Biochemist: The target is an antibiotic biosynthesis monooxygenase domain-containing protein from Alphaproteobacteria.

Its sequence: MFVAAYWWKVHPGKEEQFRAAWRRGTALIREKYGSLGSRLHYEAETGRFIGIAEWPDRGTWQRAFDARMVYDEPDTRAAFVDAISDWAEEPLLLMEVTDDLLGRQD

The starting antibody Fv, numbered sequentially along each chain: VH: QVELVQSGAEVKKPGESLKISCKGSGYTFTYFRIGWVRQAPGKGLEWMGEINPHNLDAEYSPSFQGQVTISADKSISTAYLQWSSLKASDTAMYYCARTRLFLHVLAYWGQGTLVTVSS VL: DIALTQPASVSGSPGQSITISCTGTSSGNDKFAFFSWYQQHPGKAPKLMIYENAQRPSGVSNRFSGSKSGNTASLTISGLQAEDEADYYCSSYVFSRSRYVFGGGTKLTVL

Predicted complex (target, then binder):
Amino acid sequence: MFVAAYWWKVHPGKEEQFRAAWRRGTALIREKYGSLGSRLHYEAETGRFIGIAEWPDRGTWQRAFDARMVYDEPDTRAAFVDAISDWAEEPLLLMEVTDDLLGRQD
Amino acid sequence: QVELVQSGAEVKKPGESLKISCKGSGYTFTYFRIGWVRQAPGKGLEWMGEINPHNLDAEYSPSFQGQVTISADKSISTAYLQWSSLKASDTAMYYCARTRLFLHVLAYWGQGTLVTVSS
Amino acid sequence: DIALTQPASVSGSPGQSITISCTGTSSGNDKFAFFSWYQQHPGKAPKLMIYENAQRPSGVSNRFSGSKSGNTASLTISGLQAEDEADYYCSSYVFSRSRYVFGGGTKLTVL
């Protein structure tokens, strides 16, 4: 299992717009590219939203990354891009899972 | 401080080979494609192709397929544009450019390499 | 085949607004979803002015705005200044073709 993380900053007052577009975009990315899902977090110290996504393997992630995570829903994409004021220059974290003790069942 | 630094200007004769370079710094080189853009004297911008330094796969515009080779050496964070046999019509400014994370745009540009091919 | 068509030139006076159009055409069913705009002064590398149809990179004046309707993108420059005199290129990445395409460029003259 492969894990990728990214961050975004959001224009004041556009937080719900961002989260709604992020949720819909994440579902479309899962359907199109085969991710296992993602969790969105807020880091108060930096004012950043951080998405942490799980993928079956690095190759599956790499294919989506090379396609720039594009999905075929222009209005959702436009709402997402409109909400962000800044974002990561490159992936924050790219990691292989070596040991998983979270005890989750899907 | 993403920076793309290209090799210096070249003056060549028809039939000669040439390899020009684009060195990336200030970022993880293998995470981003490097594209090449041609601009003939007094003409517009033409996208030639790009390389993914992670897997070394190159994509070419149909107009340039088979005309040039795009390559990279990830150990020195450098992409290349190469001709086996230059033509006078290859006289142009050549730019390398890098995308922005998650975008299909050329956000960072090298300074350009002027290639002059004349008898 | 795919192409982006721009006017060869436009002109305006200081303080005016101008708009440069860019229309995508295709011999197939190719879509032009995301347009970008580049400014190029003589002897300089192009500079990204607009991405994702309407977004400005950090450091680009809000006098520059972009929009899209169908396969036609527009760059609007308000409050024209002498330094806006440059060549302007639209571009789009065509996903069905896995490549970028540039328009032919528009020379903006500020009179």
């Amino acid at each position: 299992m492969f894990v990728a993380a990214y961050w975004w900053k959001v224009h004041p007052g556009k937080e719900e717009q961002f989260r709604a577009a992020w949720r819909r975009g994440t579902a479309l990315i899962r359907e199109k590219y085969g991710s296992l899902g993602s969790r969105l977090h807020y880091e108060a110290e930096t004012g950043r939203f951080i998405g942490i996504a799980e993928w079956p393997d690095r190759g599956t992630w790499q294919r989506a990354f090379d396609a720039r995570m594009v999905y075929d829903e222009p209005d959702t994409r436009a709402a997402f891009v409109d909400a962000i004021s800044d974002w990561a220059e490159e992936p924050l974290l790219l990691m292989e899972v070596t040991d998983d003790l979270l005890g989750r069942q899907d | 401080q993403v920076e793309l630094v290209q090799s210096g200007a070249e003056v060549k004769k028809p039939g000669e080979s040439l390899k020009i370079s684009c060195k990336g710094s200030g970022y993880t080189f293998t995470y981003f494609r490097i594209g090449w853009v041609r601009q003939a004297p007094g003409k517009g911008l033409e996208w030639m192709g790009e390389i993914n330094p992670h897997n070394l796969d190159a994509e070419y515009s149909p107009s340039f397929q088979g005309q040039v080779t795009i390559s990279a050496d990830k150990s020195i964070s450098t992409a290349y544009l190469q001709w086996s046999s230059l033509k006078a019509s290859d006289t142009a400014m050549y730019y390398c450019a890098r995308t922005r994370l998650f975008l299909h745009v050329l956000a960072y540009w090298g300074q350009g390499t002027l290639v002059t091919v004349s008898s | 085949d795919i192409a982006l068509t721009q006017p060869a030139s436009v002109s305006g006076s200081p303080g005016q607004s101008i708009t440069i159009s860019c229309t995508g055409t295709s011999s197939g069913n190719d879509k032009f979803a995301f347009f970008s705009w580049y400014q190029q002064h003589p002897g300089k590398a192009p500079k990204l002015m607009i991405y994702e149809n309407a977004q400005r990179p950090s450091g680009v004046s809000n006098r520059f705005s972009g929009s899209k309707s169908g396969n036609t993108a527009s760059l609007t420059i308000s409050g024209l200044q002498a330094e806006d005199e440059a060549d302007y290129y639209c571009s789009s990445y065509v996903f069905s073709r896995s490549r970028y395409v540039f328009g032919g460029g528009t020379k903006l003259t500020v009179l």

Structural biologist: Every structure and binding outcome we discuss is computed rather than measured.

Biochemist: The first mutant is heavy Y31F. How does it fare?

Structural biologist: Heavy Tyr31 rests against target Glu90, Pro91 and Leu94. The mutant comes out far ahead in the prediction and becomes the best design so far. Phenylalanine keeps those contacts and adds target Phe65, alongside some shifts elsewhere. This largely nonpolar patch probably prefers a ring without a hydroxyl.

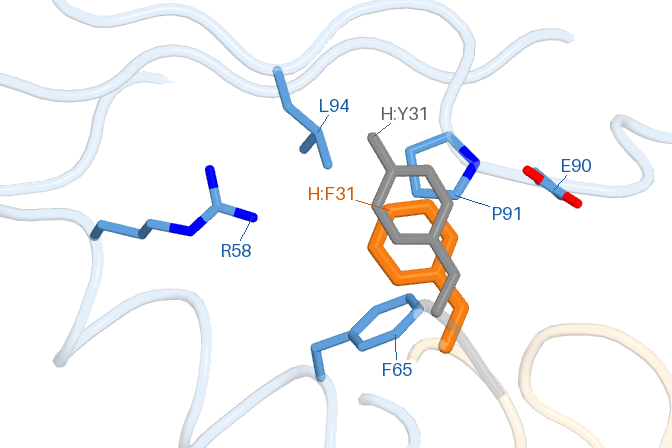
Heavy Y31F, with the old side chain gray, the new one orange, and target Phe65, Glu90, Pro91 and Leu94 blue. These views use one predicted model apiece and draw its polar contacts as dashes; some don't hold up in repeat predictions, and the text doesn't count them.

Biochemist: What does adding heavy R100M do?

Structural biologist: Heavy Arg100 forms salt bridges with target Asp86 and Glu89, and lies against target Trp87, hydrogen-bonding to its backbone. The mutant outperforms in silico and is carried forward. Methionine keeps only the packing, and heavy Leu101 loses target Trp87 and Ala88. The contacts don't explain the gain, though methionine may be cheaper to bury than a charge.

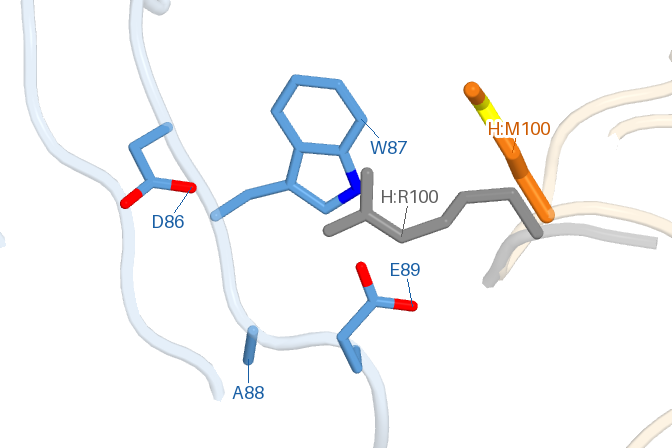
Heavy R100M beside target Asp86, Trp87, Ala88 and Glu89.

Biochemist: And heavy F102L with light F34Y?

Structural biologist: Heavy Phe102, in CDR-H3, sits among target Tyr6, Phe65, Arg68 and Met69, while light Phe34 meets target Pro74 and Arg77. The pair is inferior by the score to the best design so far. Leucine no longer reaches target Tyr6, and the new tyrosine loses target Pro74. Either loss could be responsible.

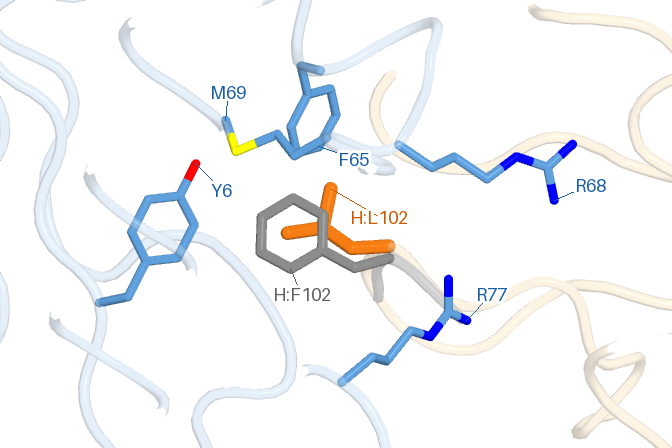
Heavy F102L among target Tyr6, Phe65, Arg68 and Met69.

Biochemist: What about heavy F31V and F32T together?

Structural biologist: Both CDR-H1 rings touch target Glu90, and heavy Phe31 also covers target Phe65, Pro91 and Leu94. This mutant comes out far behind in the prediction. Valine loses the proline and leucine, and threonine makes no lasting contact. Short branched side chains probably leave this surface uncovered, though their effects can't be separated.

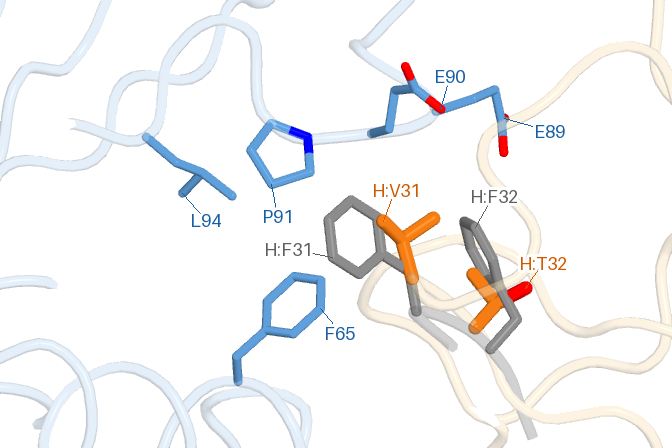
Heavy F31V and F32T with target Phe65, Glu90, Pro91 and Leu94.

Biochemist: How does heavy H54Y do with light F34D?

Structural biologist: Heavy His54 leans on target Gln62, and light Phe34 on target Pro74 and Arg77. The mutant underperforms badly in silico. The antibody can't be placed reliably on the target, so there are no new contacts to interpret and neither substitution can be singled out.

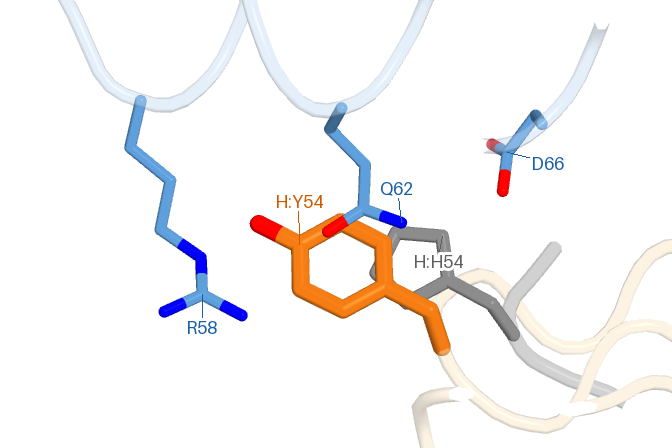
Heavy H54Y near target Arg58, Gln62 and Asp66.

Biochemist: And heavy Y27K with heavy N52H?

Structural biologist: Heavy Tyr27 only grazes target Glu90, while heavy Asn52 hydrogen-bonds to target Asp66. By the score, this mutant is far inferior. Its binding geometry is also uncertain. Histidine might disrupt the hydrogen bond, or lysine might unsettle CDR-H1, but both ideas are conjecture.

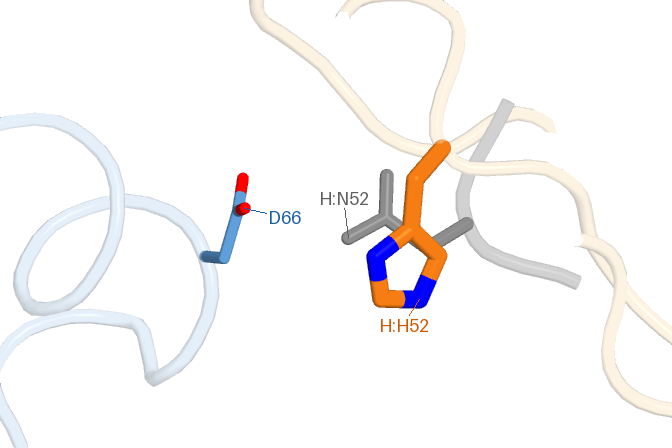
Heavy N52H beside target Asp66.

Biochemist: What happens with heavy F102N alone?

Structural biologist: That replaces the ring lying among target Tyr6, Phe65, Arg68 and Met69. The mutant falls far behind in the prediction. Asparagine retains only the arginine contact, although heavy Leu101 now reaches target Tyr6. This pocket seems to need a large nonpolar side chain, which also fits the earlier leucine mutant.

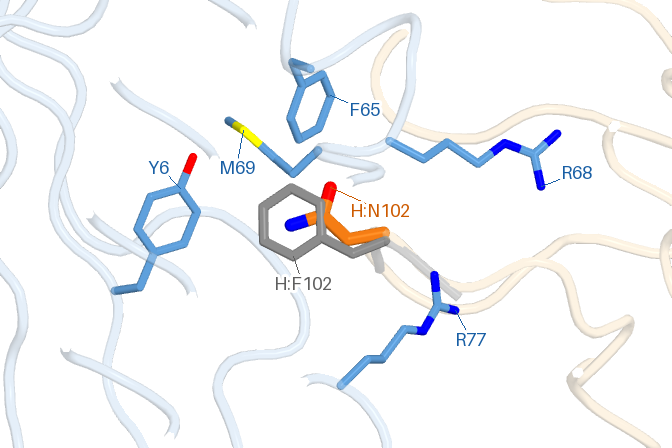
Heavy F102N among target Tyr6, Phe65, Arg68 and Met69.

Biochemist: What about heavy R33Y with light A33D?

Structural biologist: Heavy Arg33 hydrogen-bonds to the backbone of target Asp66 and lies near target Arg68. Light Ala33 touches target Pro74. The mutant is superior by the score, so both substitutions join the best design so far. Tyrosine keeps the hydrogen bond and settles against target Arg68, while aspartate still touches the proline. Relieving repulsion between the arginines is a plausible reason, but the pair doesn't isolate it.

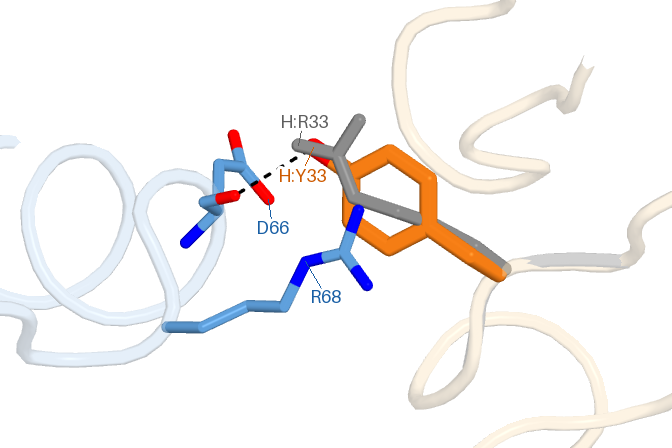
Heavy R33Y beside target Asp66 and Arg68.

Biochemist: How does heavy F31W compare with that?

Structural biologist: Heavy Phe31 contacts target Phe65, Glu90, Pro91 and Leu94. The mutant underperforms in silico. Tryptophan meets the same residues, but heavy Leu101 loses target Pro91 and heavy Leu103 loses target Trp87. Perhaps the larger ring crowds a site that phenylalanine already fills.

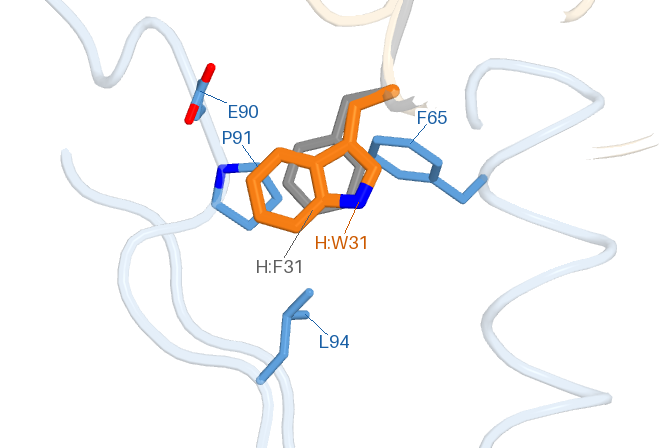
Heavy F31W against target Phe65, Glu90, Pro91 and Leu94.

Biochemist: And heavy Y33W with light E52R?

Structural biologist: Heavy Tyr33 engages target Asp66 and Arg68. Light Glu52 forms a salt bridge with target Arg77 and touches target Val81. The prediction puts this mutant far behind. Tryptophan preserves the tyrosine's contacts, but the salt bridge disappears. Reversing a charge beside target Arg77 is the likelier cause, although the bulkier ring may contribute.

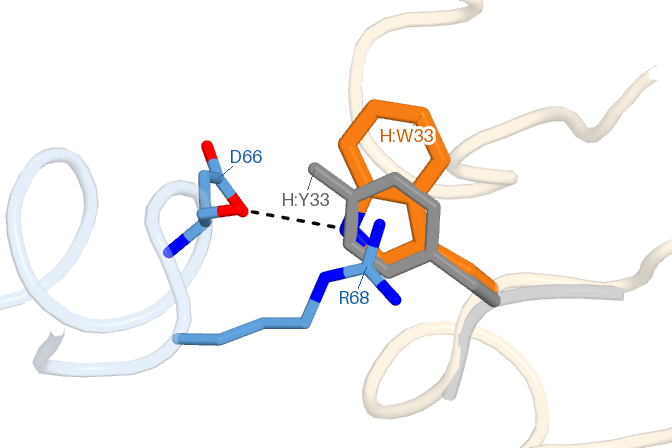
Heavy Y33W beside target Asp66 and Arg68.

Biochemist: What do heavy N55Y and L101V do?

Structural biologist: Heavy Asn55 hydrogen-bonds to target Asp66, and heavy Leu101 spans target Phe65, Glu89, Glu90 and Pro91. The combination is inferior by the score. Tyrosine trades the hydrogen bond for simple contact. Valine gains a backbone hydrogen bond to target Glu89 but loses Glu90 and Pro91. Either trade could be the costly one.

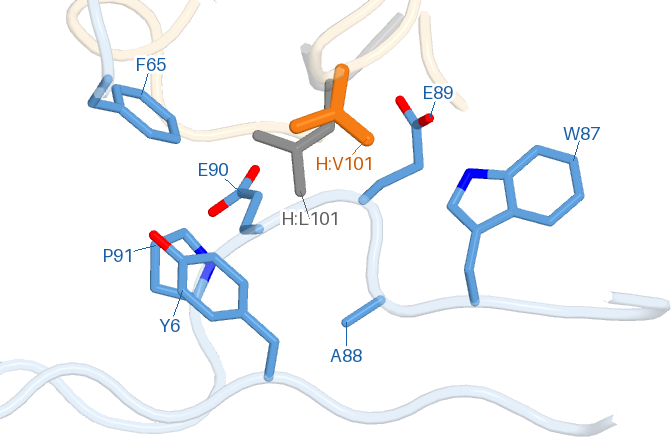
Heavy L101V with target Phe65, Glu89, Glu90 and Pro91.

Biochemist: And heavy T99A?

Structural biologist: Heavy Thr99 just brushes target Arg68. The mutant comes out about level in the prediction, so threonine stays. Alanine makes the same marginal contact, suggesting that this side chain contributes little.

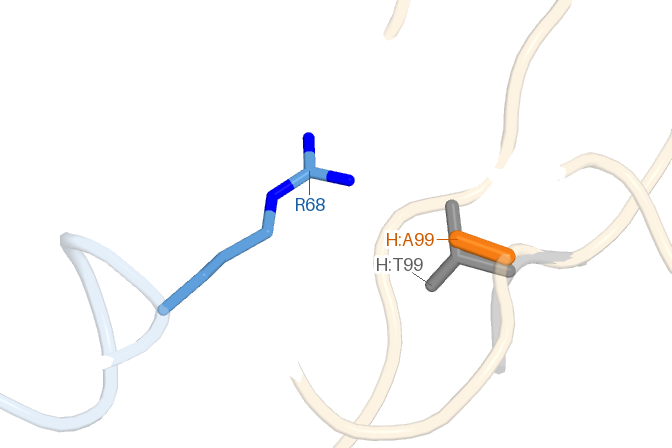
Heavy T99A near target Arg68.

Biochemist: How about heavy F32R with heavy L103I?

Structural biologist: Heavy Phe32 lies against target Glu90, and heavy Leu103 against target Trp87. In silico, the mutant underperforms. The new arginine and heavy Arg98 both form salt bridges with target Glu89, while isoleucine only skims target Arg77 and Trp87, and heavy Leu101 loses target Pro91. The added charge pairs apparently don't repay the lost packing.

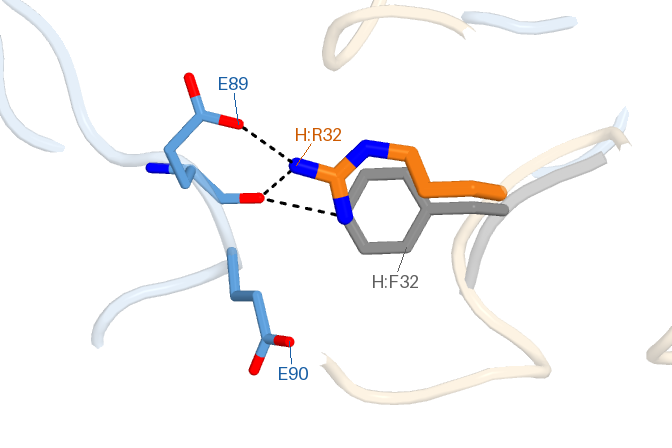
Heavy F32R beside target Glu89 and Glu90.

Biochemist: What does light F95M do?

Structural biologist: Light Phe95, in CDR-L3, touches target Val70. The mutant is roughly tied by the score and isn't kept. Methionine holds the same contact, so a ring seems unnecessary here.

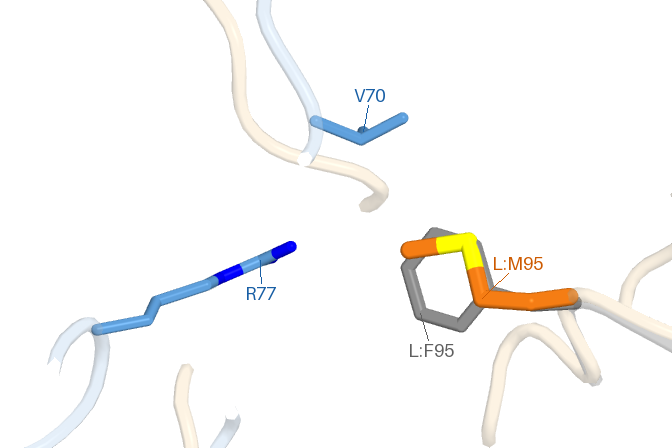
Light F95M near target Val70 and Arg77.

Biochemist: And light D33N?

Structural biologist: Light Asp33 rests on target Pro74. The mutant performs about the same in silico, and aspartate stays. Asparagine keeps the contact, so the charge appears unimportant. That points toward heavy Tyr33 as the source of the earlier paired gain, without proving it.

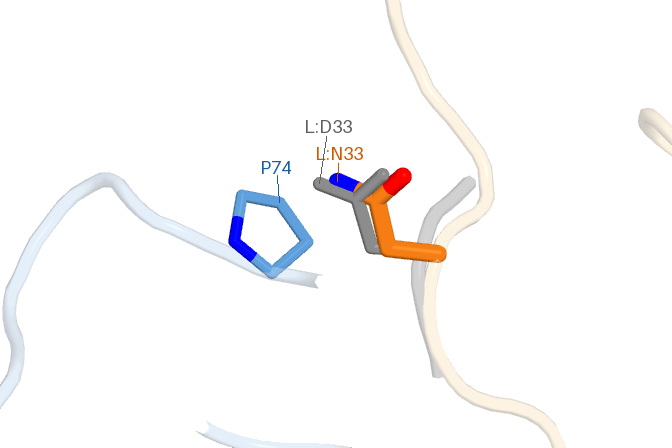
Light D33N beside target Pro74.

Biochemist: What about heavy E50D?

Structural biologist: Heavy Glu50 forms a salt bridge with target Arg68. The prediction shows essentially no change, so glutamate remains. Aspartate makes the bridge too, perhaps because the flexible arginine accommodates either length.

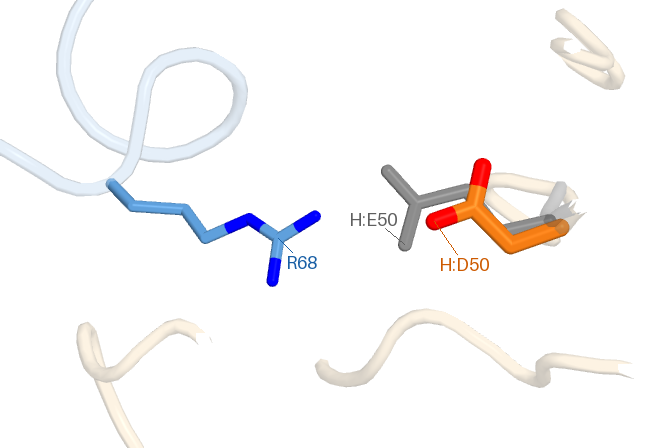
Heavy E50D beside target Arg68.

Biochemist: How does light Q55F fare?

Structural biologist: Light Gln55, in CDR-L2, contacts target Val81. The mutant comes out behind in the prediction. Phenylalanine keeps that contact and adds target Asp82, where a nonpolar ring may keep water from the carboxylate. Heavy Leu103 also loses target Trp87, but that happens in mutants with unchanged outcomes too.

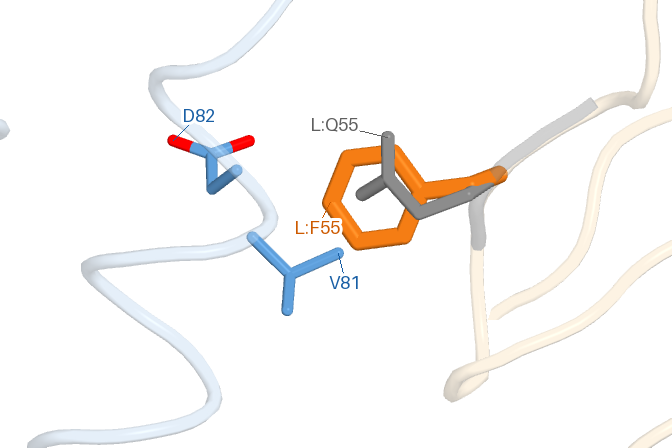
Light Q55F beside target Val81 and Asp82.

Biochemist: Which design is best overall?

Structural biologist: The one carrying heavy Y31F, R33Y and R100M with light A33D. It comes out far ahead of the start in the prediction, with a confidently modelled interface.

Its sequence: VH: QVELVQSGAEVKKPGESLKISCKGSGYTFTFFYIGWVRQAPGKGLEWMGEINPHNLDAEYSPSFQGQVTISADKSISTAYLQWSSLKASDTAMYYCARTMLFLHVLAYWGQGTLVTVSS VL: DIALTQPASVSGSPGQSITISCTGTSSGNDKFDFFSWYQQHPGKAPKLMIYENAQRPSGVSNRFSGSKSGNTASLTISGLQAEDEADYYCSSYVFSRSRYVFGGGTKLTVL

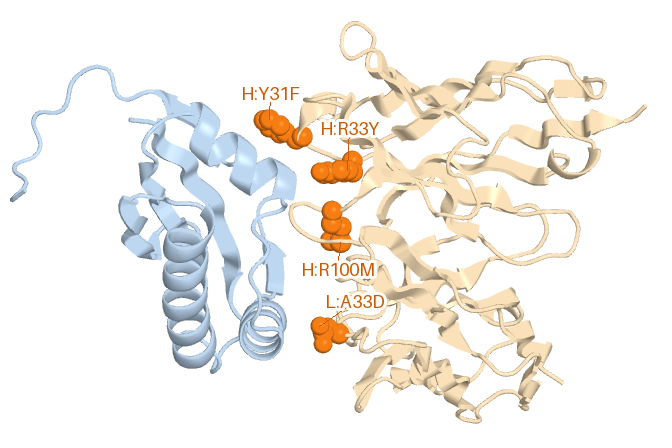
The whole final complex, with the target pale blue, the binder pale orange and side chains that differ from the start as orange spheres.

Biochemist: So what does this target want from a binder?

Structural biologist: The predictions favor well-fitted nonpolar side chains around target Phe65. The clearest cases are phenylalanine at heavy 31, covering target Pro91 and Leu94, and at heavy 102, reaching target Tyr6 and Met69. Methionine is preferred to arginine at heavy 100, against target Trp87. Heavy Phe32, heavy Leu101 and light Phe34 look worth keeping, though that evidence comes from paired substitutions.

Around this core, the favored design has heavy Tyr33 and an acid at heavy 50 beside target Arg68, light Glu52 facing target Arg77, and heavy Asn52 and Asn55 hydrogen-bonding to target Asp66. Heavy 99, light 33 and light 95 tolerate the modest changes described.

The predictions argue against shrinking the core rings, placing tyrosine or tryptophan at heavy 31, or putting phenylalanine at light 55. Positive charges beside the target's arginines are probably best avoided too, as is giving up packing for extra salt bridges.